The target is an Mth938-like domain-containing protein from Pseudomonadota.

Target sequence: MELNLERPGDYLFVRRGDARSVTVVDRVLTRSFVLARETLLEDWPVADVGAIAEAHIEAILALRPEVVLLGTGARQRFPAAAVMAAFLQRRVGIEVMDNAAASRTYNVLAGEGRRVVAAFILETGAG

Starting minibinder sequence: FSEFDEYLLEAFDYMKPDPKKARAVLKELYRKIAAGEISGMYTEEVKQRKKNFVKSVIAEADAAIRAQQ

Here is the predicted structure of the unmutated complex.
Amino acid sequence: MELNLERPGDYLFVRRGDARSVTVVDRVLTRSFVLARETLLEDWPVADVGAIAEAHIEAILALRPEVVLLGTGARQRFPAAAVMAAFLQRRVGIEVMDNAAASRTYNVLAGEGRRVVAAFILETGAG
Amino acid sequence: FSEFDEYLLEAFDYMKPDPKKARAVLKELYRKIAAGEISGMYTEEVKQRKKNFVKSVIAEADAAIRAQQ
């Protein structure tokens, strides 16, 4: 008798994502958040890529990522050099992209079993 | 931790003390990405996204160079 391993539902995946909202499994998120394969961190109040501070970085690093994806909304926007350096100095790769790309990339890496952490910045305008 | 990440780390370490050196490192990174000479690059979408990011960091280095003049 042989039991099959669990299938793609074993990790939190992104159904869709854009600048205004990201849907993780069945939950629609409209405020910035951090996502790992087994963890959804909703207390990550970053309204803009320029507002990323040390506490926000530490929250991501606490999830022990192998690689970090930073979704910056509708378009790829670039954080300060110090923010990027903080991850790289810990030898954690970090890639910056729009939220749609981050959603797709996260699903690929998480599905491969990689320890990916994705931080999604959602626009604070009408939301 | 990829070859791309190693170049970025070096460039960021130089950004404040020697932005001209940071710029030189980033220009070489851009060239390697465009030529397909950097490890871990497989799709045109990923290549283009990384090239765009490197260009933005080069612009930051250029601004830092001007600020020191």

Every structure and change in binding reported here is a computed prediction, not a measurement.

What does N52S do in the first trial? Asn52, in helix 3 of the binder, only grazes the target's Gln76 and Phe78.

Prediction: Computed binding stays about the same. Serine brushes the same residues just as lightly, which suggests that this position contributes little. The starting design remains the reference, the best design so far, on which each trial is built and against which it is judged.

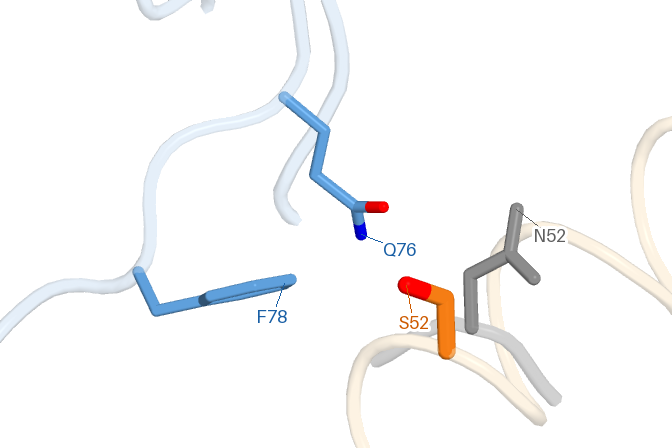
N52S beside Gln76 and Phe78, with the old side chain in gray, the new one in orange and the target's residues in blue. Dashes in these pictures mark polar contacts in a single prediction; a bond that most other predictions lack is treated as absent in the text.

What happens with D13N + K50Y? Asp13, in the binder's helix 1, has only a glancing contact with the target's Gln89, while Lys50 in helix 3 forms a salt bridge with the target's Glu95.

Prediction: Computed binding goes up sharply, and this design becomes the reference. Asn13 still just reaches Gln89, but Tyr50 trades the salt bridge for packing against the target's Phe78. The pose shifts, bringing the binder's Phe4, Leu8 and Phe12 against the target's Phe78, Met84 and Ala85, respectively. The binder's Glu45 loses its salt bridge to Arg104, and its Arg49 loses Met97 and a backbone hydrogen bond with Gln76. The added hydrophobic packing probably outweighs these losses, though neither swap can be credited alone.

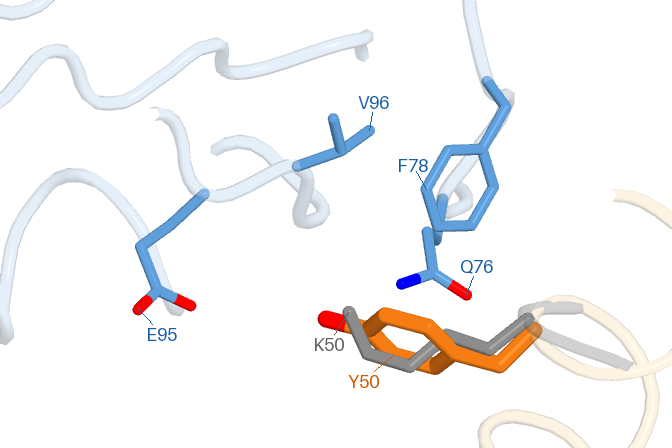
K50Y near the target's Gln76, Phe78, Glu95 and Val96, with the old binder laid onto the new pose.

How does F12I fare? The ring of Phe12, in helix 1, lies across Ala81, Met84, Ala85 and Leu88, the nonpolar face of a target helix.

Prediction: The design is less likely to bind, by the model. Ile12 keeps only Ala85, and other packing lapses too, including the binder's Phe4 against Phe78 and its Phe53 against Ala81. Isoleucine is hydrophobic, but it seems too small to cover this patch.

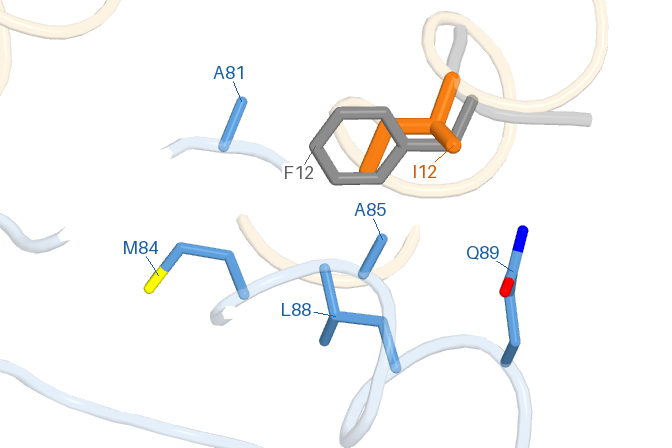
F12I facing the target's Ala81, Met84, Ala85, Leu88 and Gln89.

What does L9Q bring? Leu9, also in helix 1, rests against the target's Leu88 and Gln89.

Prediction: The computed effect is negative. Gln9 still touches Leu88 and adds hydrogen bonds to that residue's backbone and to the target's Arg91. Polar groups must shed water to enter an interface, and these bonds may not repay that cost.

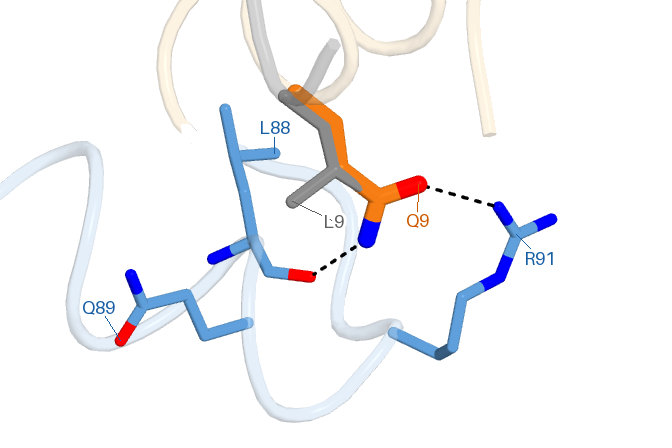
L9Q with the target's Leu88, Gln89 and Arg91.

What follows from V46S + F53L, both in helix 3? Val46 skims the target's Gln76, while Phe53 nestles among its Phe78, Ala81 and Met84.

Prediction: Computed binding goes down steeply. Ser46 has no lasting contact, and Leu53 keeps Phe78 and Met84 but misses Ala81. The binder's Tyr50 gains a hydrogen bond to Glu95, yet its Phe4 leaves Phe78 and its Leu8 leaves Met84. Removing the ring may loosen the hydrophobic cluster, although V46S could share the blame.

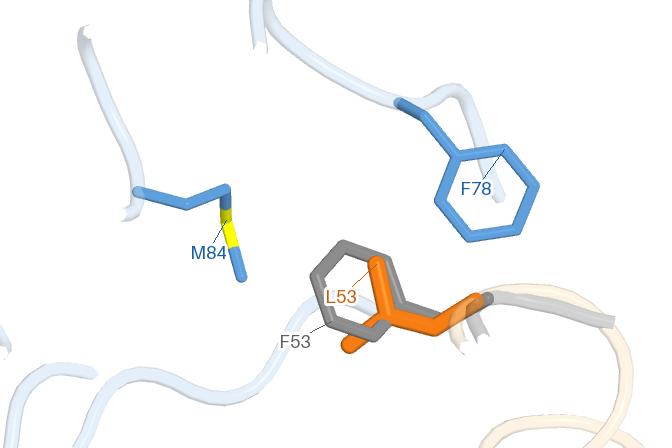
F53L against the target's Phe78 and Met84, with the old binder laid onto the new pose.

What about F1M? Phe1, in the loop that starts the binder, contacts the target's Leu88, Arg91, Val92 and Gly93.

Prediction: Modelled binding is greatly improved, and the swap joins the reference. Met1 keeps Leu88, Arg91 and Val92 and lets go of Gly93. A flexible chain might fit here more comfortably than a rigid ring, but the contacts alone do not explain so large a gain.

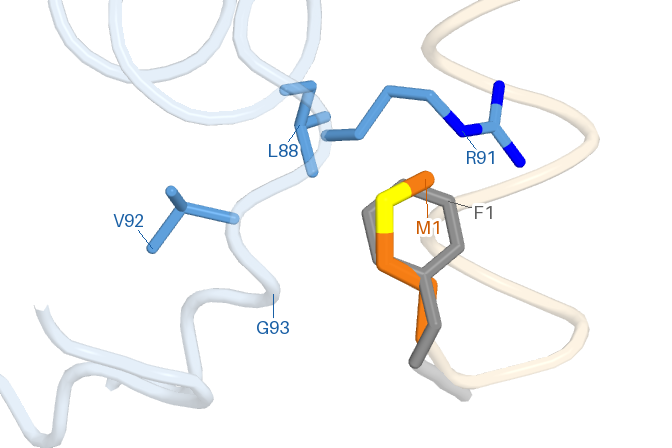
F1M beside the target's Leu88, Arg91, Val92 and Gly93.

How does the interface respond to L9K? This swap puts a positive charge where the binder's Leu9 meets the target's Leu88 and Gln89.

Prediction: By the model, this design is less likely to bind. Lys9 holds on to Leu88, loses Gln89 and sits close to the target's Arg91, which is also positive. Repulsion may add to the cost of replacing a nonpolar side chain.

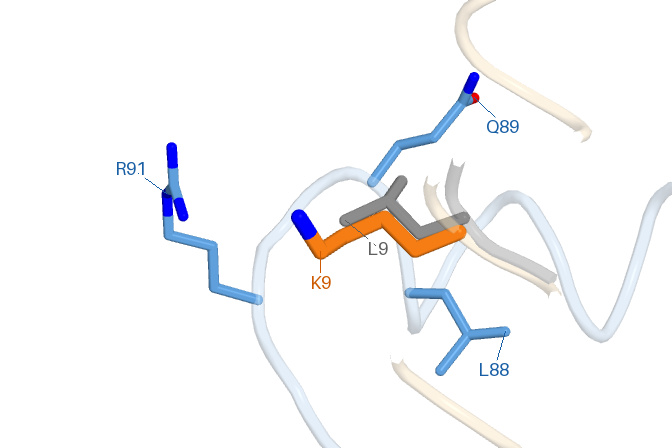
L9K near the target's Leu88, Gln89 and Arg91.

What do the neighboring swaps F12S + N13H do? The binder's Phe12 covers the target helix from Ala81 to Leu88, and its Asn13 lightly touches Gln89.

Prediction: Computed binding is reduced. Ser12 only grazes Ala85 and Gln89, and His13 finds no stable partner. The binder's Val57 reaches Ala81, but its Phe53 slips off Met84. The missing ring is the likelier cause, though this trial does not separate the swaps.

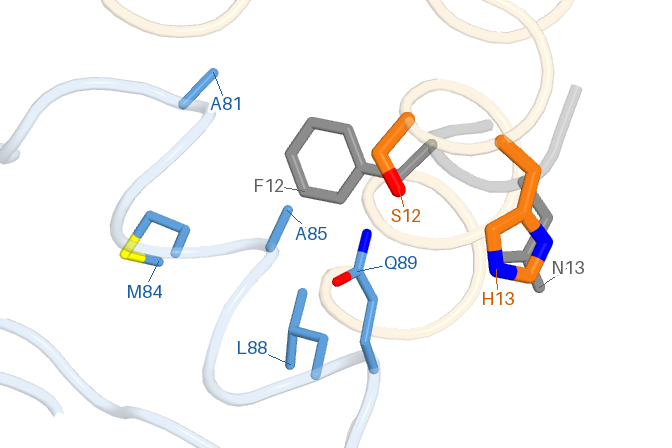
F12S + N13H opposite the target's Ala81, Met84, Ala85, Leu88 and Gln89.

What comes of the two tyrosines in D5Y + F53Y? Asp5, in helix 1, touches the target's Leu88 and hydrogen bonds to the backbone of Ile94 in a target strand. The binder's Phe53 sits against Phe78, Ala81 and Met84.

Prediction: The modelled effect is strongly negative. Tyr5 spreads over the target's Phe78, Met84, Leu88 and Glu95 and bonds to the Val96 backbone instead. Tyr53 keeps Phe78 and bonds to the target backbone at Pro79, leaving Ala81 and Met84. The binder's Met1 and Leu8 lose packing too. The bulkier side chains may disturb the fit more than the new hydrogen bonds can offset.

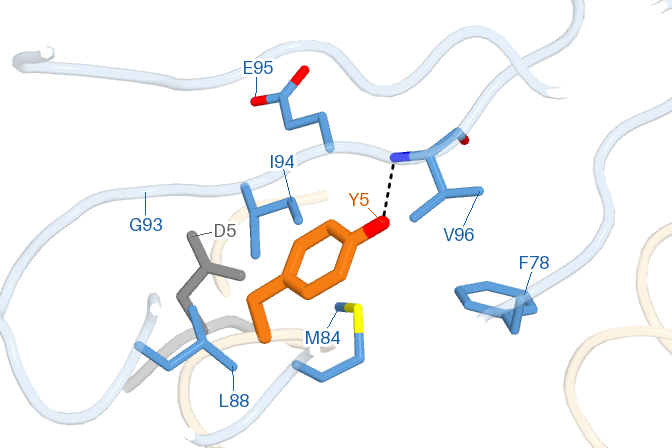
D5Y among the target's Phe78, Met84, Leu88, Ile94, Glu95 and Val96.

What does L8I, a change of shape at the same size, do? Leu8 in helix 1 leans on the target's Met84 and Leu88.

Prediction: Computed binding goes down by a large margin. Ile8 retains only Leu88, and the binder's Phe12 leaves Met84 and Leu88 while picking up Ala82. Isoleucine branches closer to the backbone than leucine does, which may nudge the neighboring ring out of place.

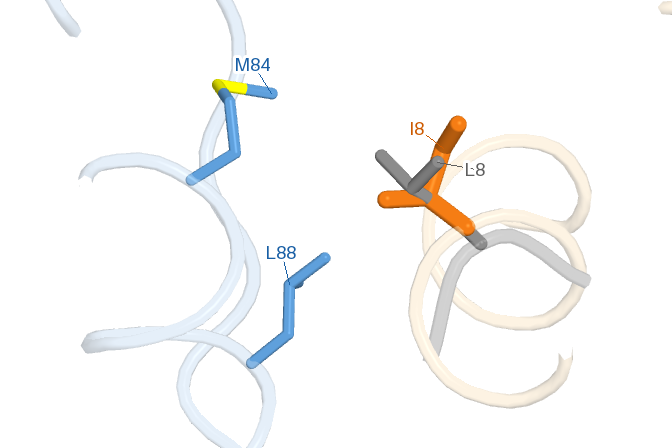
L8I with the target's Met84 and Leu88.

How do the larger side chains of D5E + F12W fare? The binder's Asp5 contacts Leu88 and the Ile94 backbone, and its Phe12 spans Ala81, Met84, Ala85 and Leu88.

Prediction: Modelled binding is essentially unchanged, so the reference stays. Glu5 preserves aspartate's contacts and adds the target's Gly93. Trp12 settles over the target's Ala81, Ala82 and Ala85, where its broad ring may make up for leaving Met84 and Leu88. The swaps could also be offsetting each other.

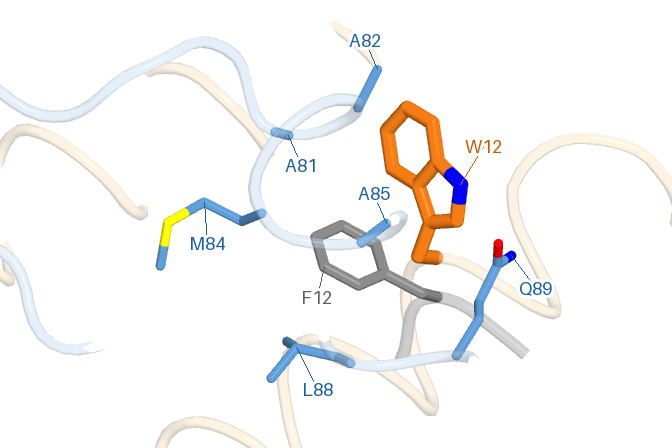
F12W facing the target's Ala81, Ala82, Met84, Ala85, Leu88 and Gln89.

What about D5E + F53G? Here the binder's Asp5, anchored at the Ile94 backbone, grows again, while the ring that meets the target's Phe78, Ala81 and Met84 is removed.

Prediction: The model makes this design far less likely to bind. Glu5 keeps the backbone bond and Leu88, but Gly53 scarcely reaches Phe78. Since D5E is tolerated alongside F12W, suspicion falls on glycine, which can leave a cavity and destabilize a helix.

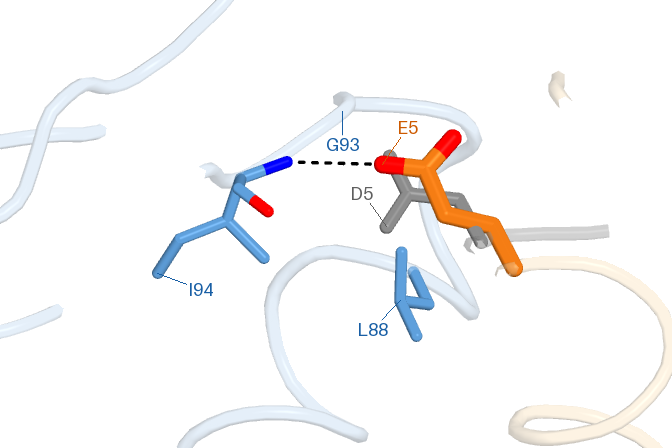
D5E beside the target's Leu88, Gly93 and Ile94.

What is the result of L8M + R49D? The binder's Leu8 touches Met84 and Leu88. Its Arg49, in helix 3, lies against the target's Arg75 and Gln76, placing like charges close together.

Prediction: Computed binding holds about level, and neither swap is kept. Met8 just brushes Leu88, Asp49 skims Arg75, Gln76 and Phe78, and the binder's Asn13 gains a hydrogen bond to Gln89. Relief from repulsion may balance the lost packing.

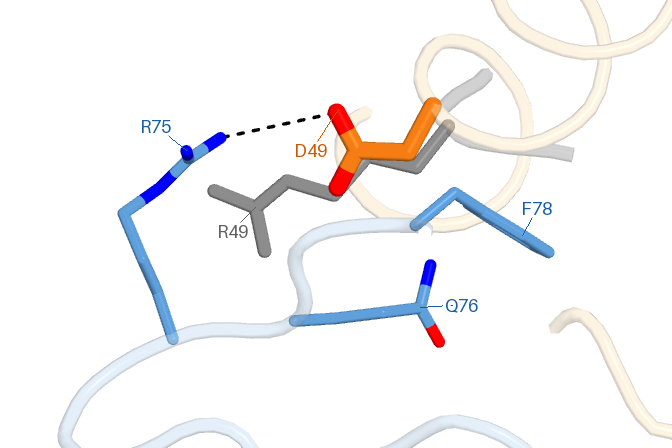
R49D near the target's Arg75, Gln76 and Phe78.

Where does L8F + E45D lead? The binder's Leu8 sits on Met84 and Leu88, whereas its Glu45, in helix 3, has no persistent contact with the target.

Prediction: Modelled binding is reduced. Asp45 remains unengaged. Phe8 covers the target's Ala81, Met84, Ala85 and Leu88, but the binder's Phe12 loses Met84 and Leu88, and its Asp5 loses the bond to Ile94. The two rings appear to compete for one patch.

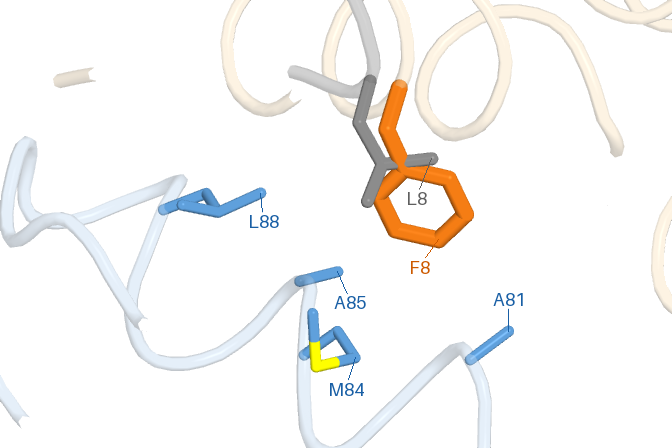
L8F against the target's Ala81, Met84, Ala85 and Leu88.

How does L9M + E45Q compare? The binder's Leu9 contacts the target's Leu88 and Gln89, while its Glu45 lacks a regular partner.

Prediction: The computed effect is roughly neutral, leaving the reference in place. Met9 lies against Leu88 and Arg91, and Gln45 stays free. The binder's Phe12 and Asn13 engage Gln89, while its Met1 loses Leu88. Methionine probably preserves the nonpolar character that glutamine and lysine give up at position 9.

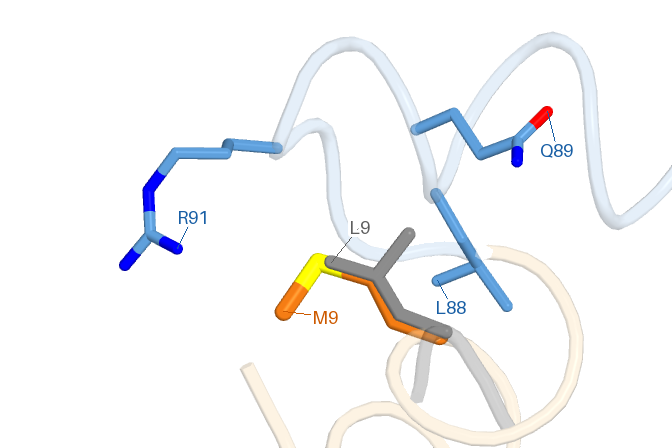
L9M with the target's Leu88, Gln89 and Arg91.

What happens with M1R + E45L? The binder's Met1 lies along the target's Leu88, Arg91 and Val92, and its Glu45 makes no lasting contact.

Prediction: Computed binding goes down markedly. Arg1 loses methionine's packing and brings a positive charge near Arg91, while Leu45 stays clear of the target. Lost packing and repulsion at position 1 are the likelier causes, though the swaps are not tested apart.

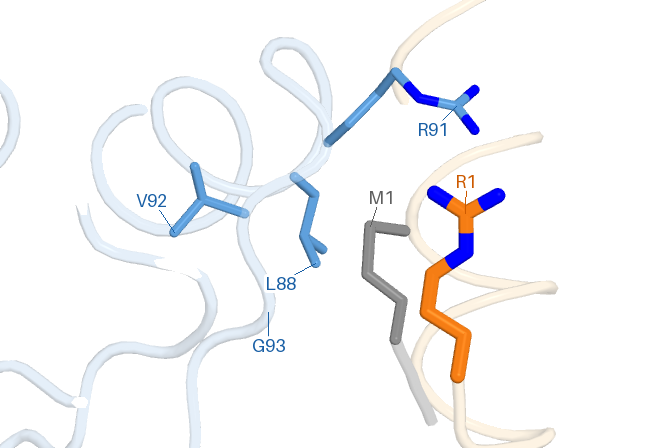
M1R beside the target's Leu88, Arg91, Val92 and Gly93.

What does D5N + R49E do? The binder's Asp5 meets Leu88 and the Ile94 backbone, and its Arg49 rests against Gln76 and the positively charged Arg75.

Prediction: The computed effect is positive, making this the new reference. Asn5 keeps aspartate's contacts, and Glu49 only grazes Gln76 and Phe78. The binder gains hydrogen bonds from Ser2 to Glu95 and from Asn13 to Gln89, and its Phe12 reaches Gln89, although its Met1 leaves Val92 and its Leu8 leaves Met84. Ending the repulsion with Arg75 may help, as may a neutral amide beside the target backbone, but their shares are unknown.

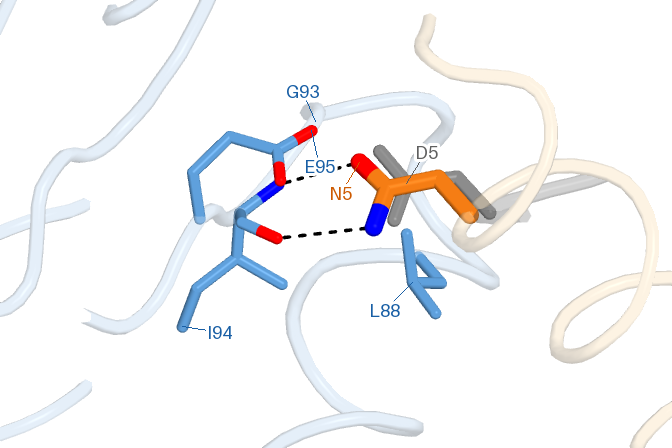
D5N near the target's Leu88, Gly93, Ile94 and Glu95.

How does F4Y + F12D fare? In the binder's helix 1, Phe4 touches the target's Phe78, and Phe12 covers its Ala81, Met84, Ala85, Leu88 and Gln89.

Prediction: Modelled binding is greatly reduced. Tyr4 leaves Phe78 to hydrogen bond with the target's Glu95, and Asp12 manages only packing with Ala85 and a hydrogen bond to Gln89. Both swaps exchange hydrophobic contact for polar bonds, apparently a poor trade here.

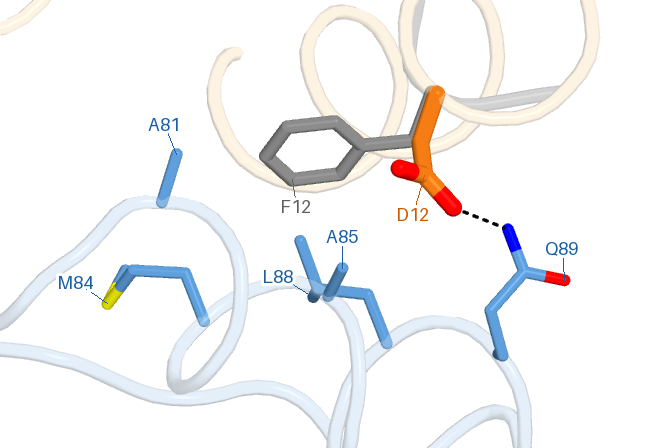
F12D facing the target's Ala81, Met84, Ala85, Leu88 and Gln89.

The best design overall carries F1M + D5N + D13N + R49E + K50Y. Its predicted binding is greatly improved over the start, and its interface is modelled with confidence.

Final sequence: MSEFNEYLLEAFNYMKPDPKKARAVLKELYRKIAAGEISGMYTEEVKQEYKNFVKSVIAEADAAIRAQQ

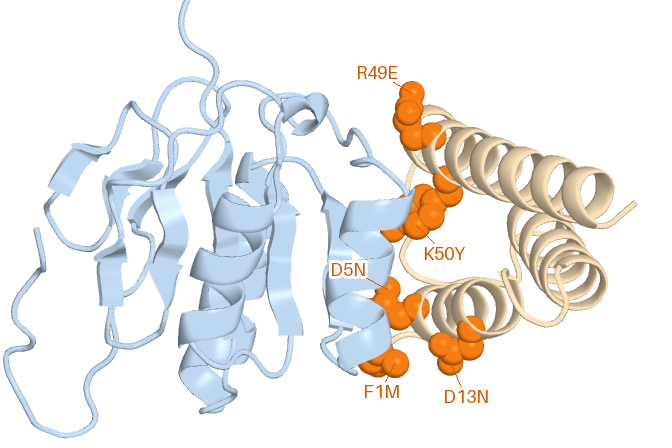
The final complex, with the target in pale blue, the binder in pale orange and the side chains that differ from the start as orange spheres.

The predictions favor a binder that covers the target's hydrophobic patch of Phe78, Ala81, Met84, Ala85 and Leu88. That means an aromatic ring at binder position 12, phenylalanine at 53, and Phe4 and Tyr50 around the target's Phe78, although the evidence for 4, 50 and 53 comes from paired swaps. Leucine suits position 8, and leucine or methionine suits 9. Methionine is preferred at 1, even though its contacts vary and it rests on the target's Gly93 in the final model. Around this core, the favored design uses neutral polar side chains, with Ser2, Asn5 and Asn13 bonding to the target's Glu95, Ile94 backbone and Gln89.

The predictions argue against positive charge near the target's Arg91, and more tentatively near its Arg75. They also disfavor smaller side chains at binder positions 12 and 53, isoleucine or phenylalanine at 8, and hydrogen bonds gained at the expense of packing on the hydrophobic patch.